Scientist: The surface to be covered takes in several strands, a short helix and the C-terminal tail of a RelE/ParE family toxin from an Eggerthellaceae type II toxin-antitoxin system.

The target is: MASDCVVLESAREEVEGIVEYLLAVSDGPSAARSFLDSFEALLREIAANPSLHALSRLPEIAALGYRAAFMGRYAVLYFERDGRVFVAHVFHQRRDYARLV

The starting minibinder is: QVVLATSWREAAGSGLPEPFIVLLMRLEVAEESGGVDLSPDEAEEIVDVLARTFDPEEIARELRRVRERLRRDGYDEAADAVEEIIRVLERRMQ

Colleague: All the structures and binding changes here are predictions, not measurements. Each variant is compared with its parent, the best design so far.

Scientist: Binder Glu28, in helix 2, hydrogen-bonds to target Ser56 and the Arg57 backbone, while Glu42 in helix 3 grazes the tail. Does E28W/E42D tighten or loosen the modelled complex?

Colleague: It tightens it greatly, and both swaps carry forward. The binder shifts, setting Trp28 against target Ser56, Leu58, Ile61, Ala68 and Leu77, and Asp42 against target Tyr97. The indole plausibly suits that largely nonpolar patch, though neither swap is tested alone.

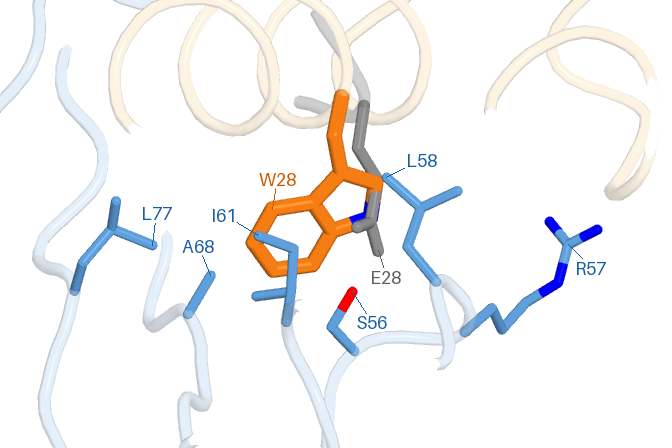
E28W, with the old side chain gray, the new one orange, and target residues including Leu58, Ile61 and Leu77 blue. Each close-up shows one of several predicted models, with close polar atoms joined by dashes; the description keeps to bonds found in a majority of the models.

Scientist: Binder Arg69, in helix 4, forms a salt bridge with target Glu60. Is the effect of R69T on predicted affinity positive, negative or null?

Colleague: About null, so the parent stays. Threonine only brushes target Leu58 and Glu60, suggesting the bridge is dispensable.

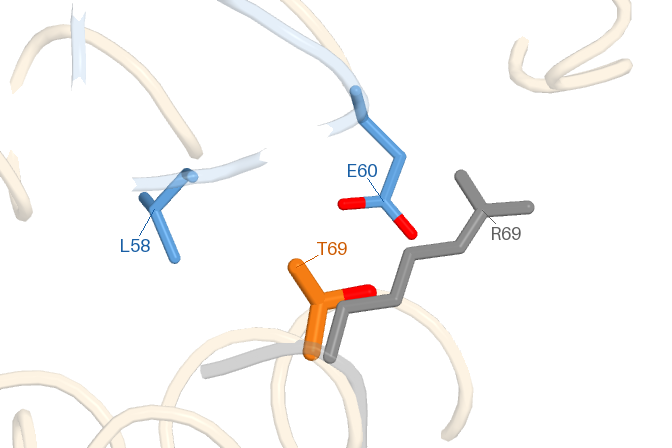
R69T beside target Leu58 and Glu60.

Scientist: Binder Val29, in helix 2, touches target Ala75, Leu77 and Gln93. Does V29M leave the target bound more firmly?

Colleague: No, far less firmly in the prediction. Methionine meets target Leu77 and Phe91, and binder Arg26 rearranges its tail contacts. The longer chain may disturb a close fit.

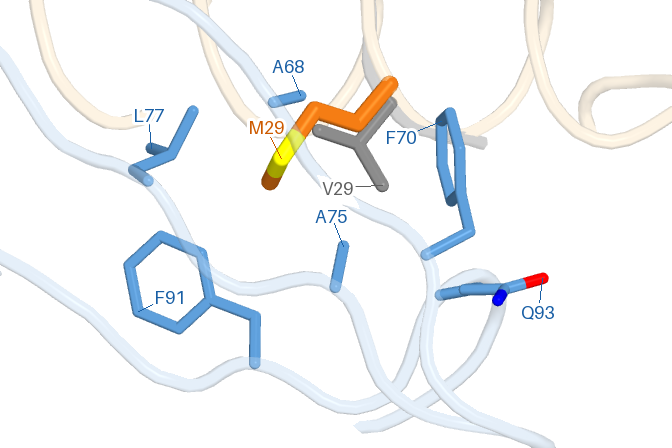
V29M among target residues including Ala75, Leu77 and Phe91.

Scientist: Binder Leu23, also in helix 2, rests on target Leu100. After L23I, does binding go down?

Colleague: Yes, predicted binding falls sharply. Isoleucine still reaches that leucine, so the contacts don't explain it. Branching nearer the backbone may suit this helix poorly.

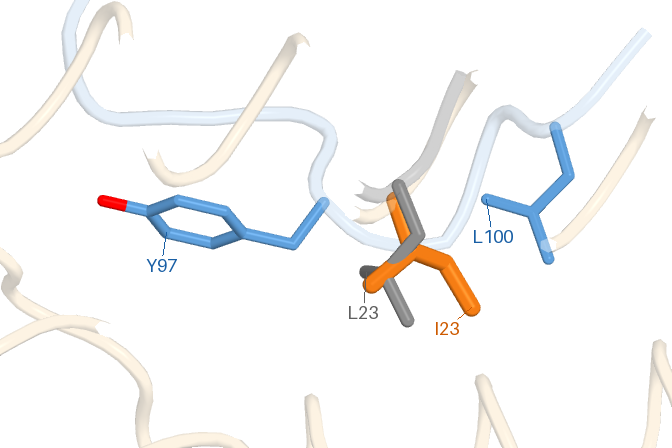
L23I near target Tyr97 and Leu100.

Scientist: Gly35, in a binder loop, hydrogen-bonds through its backbone to target Arg94. Imagine the parent with only G35Y changed. How would affinity compare?

Colleague: It is expected to be much lower. Tyrosine lies against that arginine, but the hydrogen bond is gone. Glycine probably permits a backbone shape that tyrosine resists.

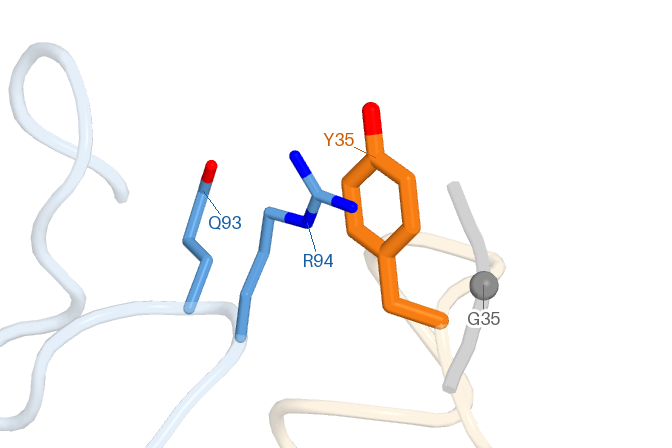
G35Y beside target Gln93 and Arg94.

Scientist: Back to binder Arg69 and its bridge to target Glu60. What consequence does R69A have?

Colleague: Predicted binding becomes stronger, making this the new parent. Alanine hardly reaches the target, and the contacts don't explain its advantage over threonine. Its greater preference for helices might.

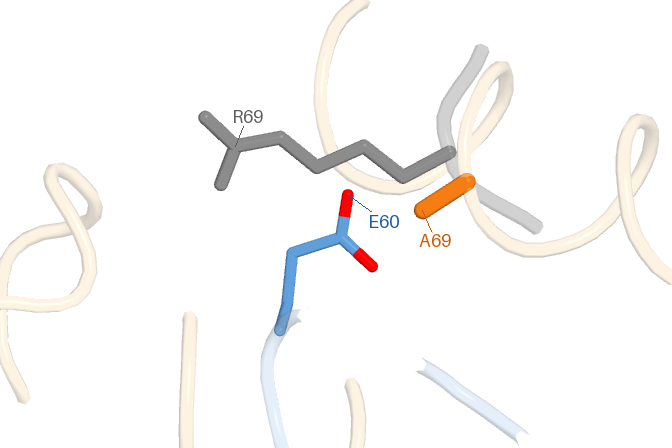
R69A opposite target Glu60.

Scientist: Binder Asp73, in helix 4, leans on target Leu58. Does D73W tighten or loosen the modelled complex?

Colleague: It loosens it. Tryptophan touches target Leu58 and Pro59, but binder Arg72 loses its contact with that proline, so the ring may merely displace a useful neighbour.

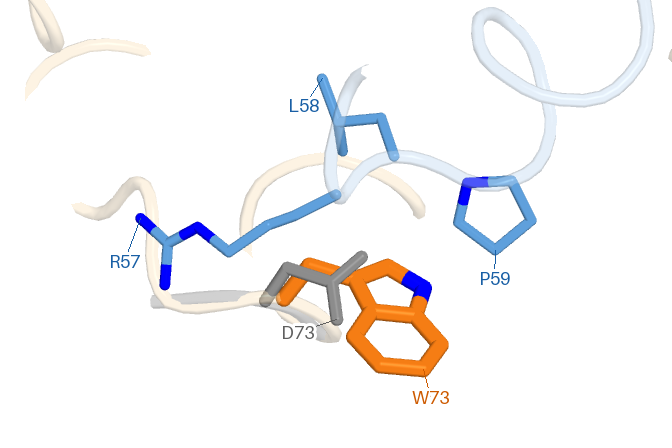
D73W with target Arg57, Leu58 and Pro59.

Scientist: The binder's loop residue Val36 skims target Arg94 and Tyr97, and its Ile46, in helix 3, sits against target Tyr97 and Ala98. Is the effect of V36E/I46L positive, negative or null?

Colleague: Strongly negative for predicted binding. No reliable complex emerges, so there are no new contacts to read, and either swap could be responsible.

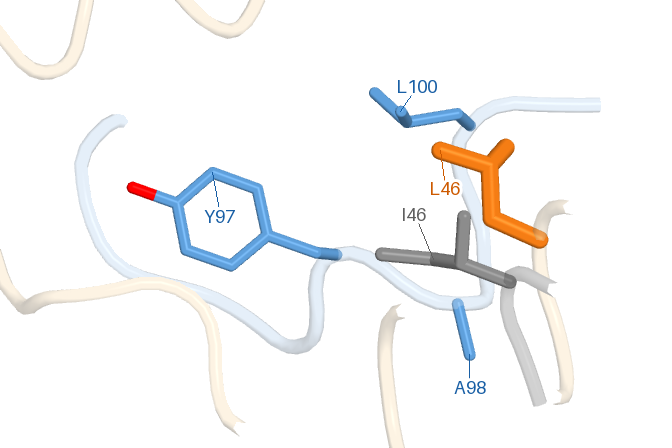
I46L near target Tyr97, Ala98 and Leu100.

Scientist: Binder Met25, in helix 2, contacts target Ile61, Tyr66 and Leu77. Is the target held more firmly with M25F?

Colleague: No, much less firmly, as modelled. Phenylalanine meets target Ala68, Leu77 and Phe91, the binder shifts, and its Trp28 loses target Ile61. A rigid ring apparently fits worse than flexible methionine.

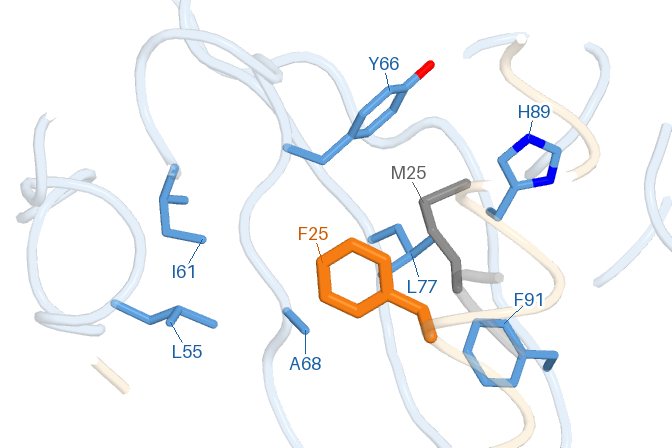
M25F amid target residues including Ile61, Tyr66, Leu77 and Phe91.

Scientist: Binder Leu50, in helix 3, touches target Leu100. Does binding drop after L50R?

Colleague: Yes, computed binding drops steeply, and the binder's placement becomes uncertain. A charge is probably unwelcome at this nonpolar contact.

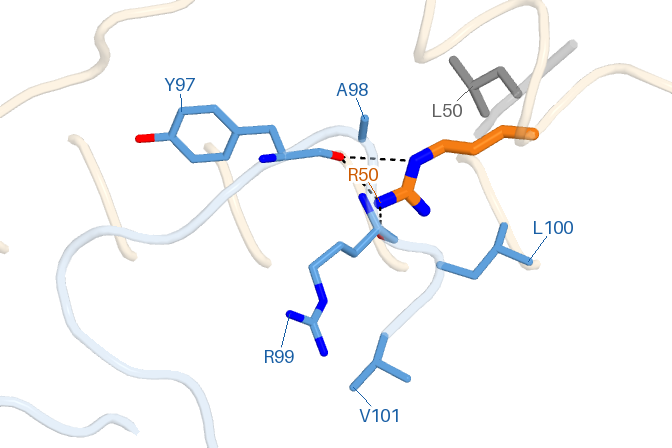
L50R beside the target's tail, from Tyr97 to Val101.

Scientist: Binder Ala5, in helix 1, has no consistent partner, while binder Leu23 rests on target Leu100. How would an A5G/L23F variant compare with the parent?

Colleague: Its predicted affinity is far lower. Glycine grazes target Glu9 and phenylalanine keeps target Leu100, but binder Leu24 and Leu27 lose target Leu58 and Tyr97, respectively. The ring may crowd the interface, or glycine may loosen helix 1.

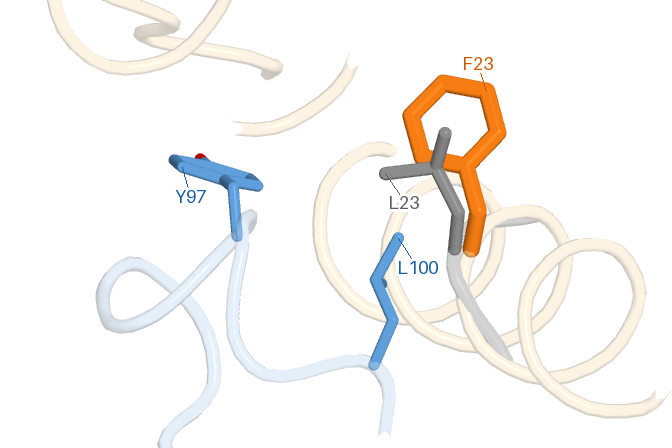
L23F next to target Tyr97 and Leu100.

Scientist: Binder Ile21, in helix 2, touches target Leu64. What does I21M do to binding?

Colleague: Essentially nothing in the prediction, so the parent stays. Methionine keeps the same partner, suggesting some tolerance for nonpolar shapes here.

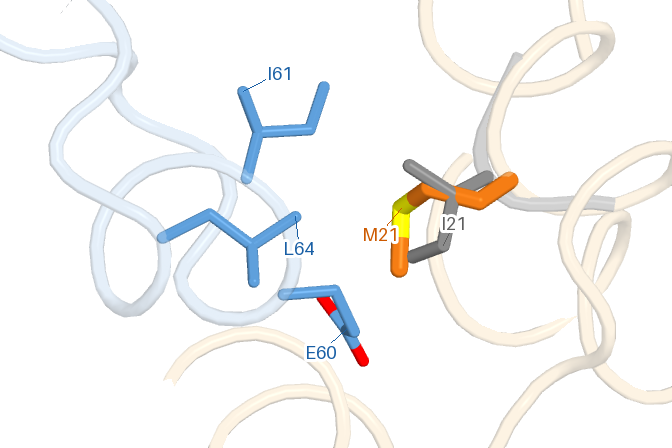
I21M with target Glu60, Ile61 and Leu64.

Scientist: Binder Ile46 contacts target Tyr97 and Ala98, and binder Leu50 contacts target Leu100. Does I46F/L50M tighten or loosen the modelled complex?

Colleague: It loosens it greatly. Both new side chains touch target Leu100, but position 46 leaves target Tyr97. Binder Leu23 loses target Leu100, and binder Arg26 loses target Asp96. Together, the swaps seem to unsettle the tail.

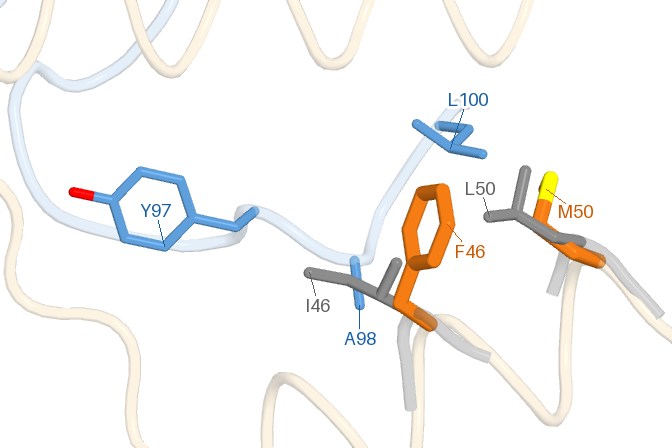
I46F/L50M alongside target Tyr97, Ala98 and Leu100.

Scientist: Binder Ala30, in helix 2, lies against target Tyr97. Is A30S positive, negative or null for affinity?

Colleague: Positive in the prediction, and this variant becomes the parent. Serine keeps that contact and hydrogen-bonds to target Tyr97 and the Gln93 backbone. Its hydroxyl likely satisfies nearby polar groups while adding little bulk.

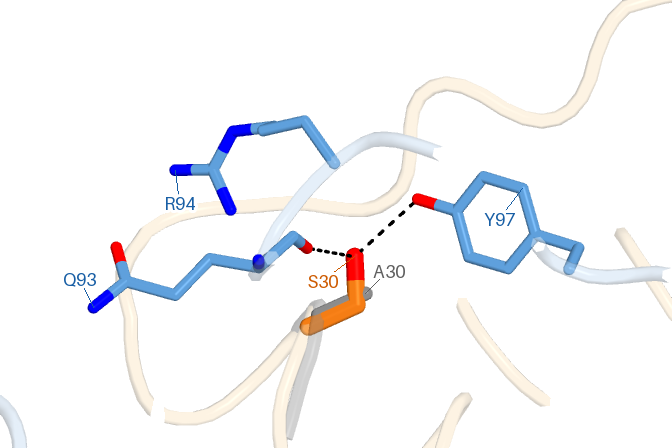
A30S with target Gln93, Arg94 and Tyr97.

Scientist: In the binder's helix 3, Asp42 now just brushes target Tyr97, and Val49 touches target Leu100. Does D42V/V49F give a firmer hold?

Colleague: No, the computed hold is far weaker. Valine meets target Tyr97 and phenylalanine reaches target Leu100 and Val101, but binder Asp37 loses its contact with target Arg94 and its backbone hydrogen bond to target Tyr97. Those losses may outweigh the added packing.

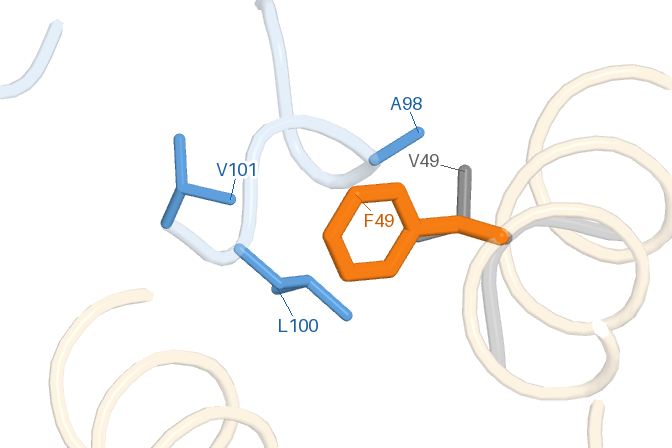
V49F near target Ala98, Leu100 and Val101.

Scientist: Leu38, in a binder loop, also sits against target Tyr97. Does binding go down with L38N?

Colleague: Yes, it is predicted to fall a long way, with no dependable arrangement of the complex. Polar asparagine presumably covers the aromatic ring less well.

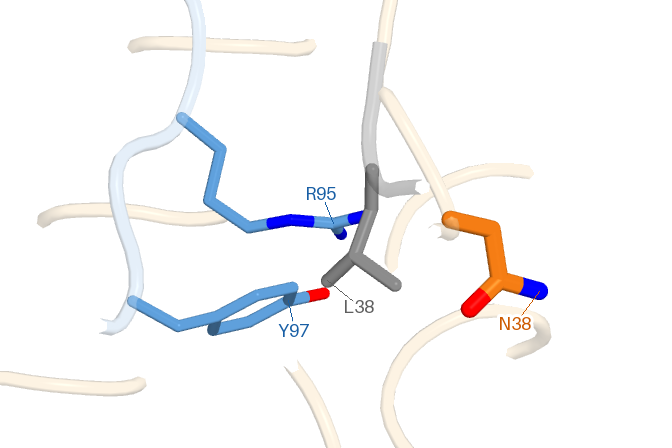
L38N beside target Arg95 and Tyr97.

Scientist: Binder Leu27, in helix 2, touches that same tyrosine. With L27Y as the only difference, how would affinity compare?

Colleague: Expected affinity is much lower. The complex is too uncertain to show why, though a larger side chain could crowd target Tyr97.

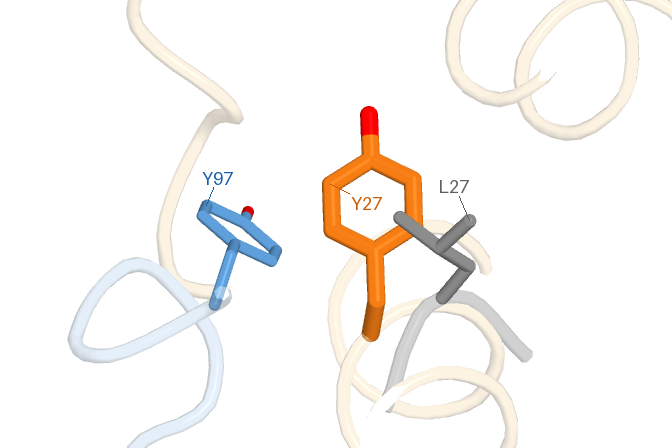
L27Y, laid onto the parent's pose, beside target Tyr97.

Scientist: Which design comes out best overall?

Colleague: The one carrying E28W/A30S/E42D/R69A, predicted to bind far better than the start, with a confidently modelled interface.

Its sequence is: QVVLATSWREAAGSGLPEPFIVLLMRLWVSEESGGVDLSPDDAEEIVDVLARTFDPEEIARELRRVREALRRDGYDEAADAVEEIIRVLERRMQ

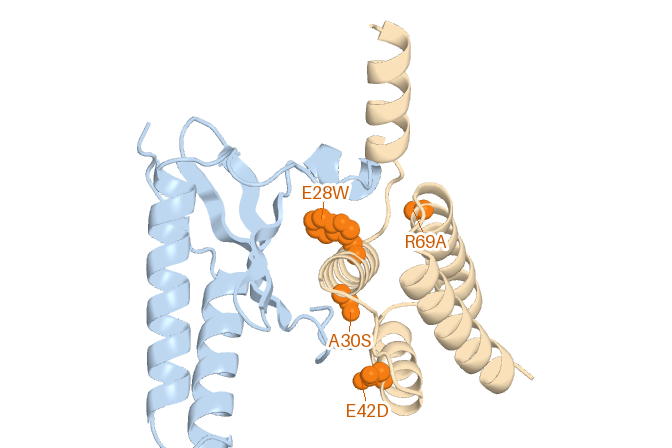
The whole final complex, with the target pale blue, the binder pale orange and side chains that differ from the start as orange spheres.

Scientist: So what does this target want from a binder?

Colleague: The predictions favor a closely fitted helix 2. On the binder, that means a large aromatic at 28, which arrived together with Asp42, flexible methionine at 25 and compact valine at 29, covering the target's strands and the patch around its Ile61. Binder Arg26 and a small hydroxyl at 30 supply hydrogen bonds to the tail.

Aliphatic side chains hold that tail too: binder Leu27, Leu38 and Ile46 around target Tyr97, and binder Leu23, Val49 and Leu50 around target Leu100. Elsewhere on the binder, glycine is favored at 35, and alanine over a salt bridge at 69. The predictions argue against extra rings at these fitted positions, against reshaping Leu23, and against polar or charged replacements for the leucines that hold the tail.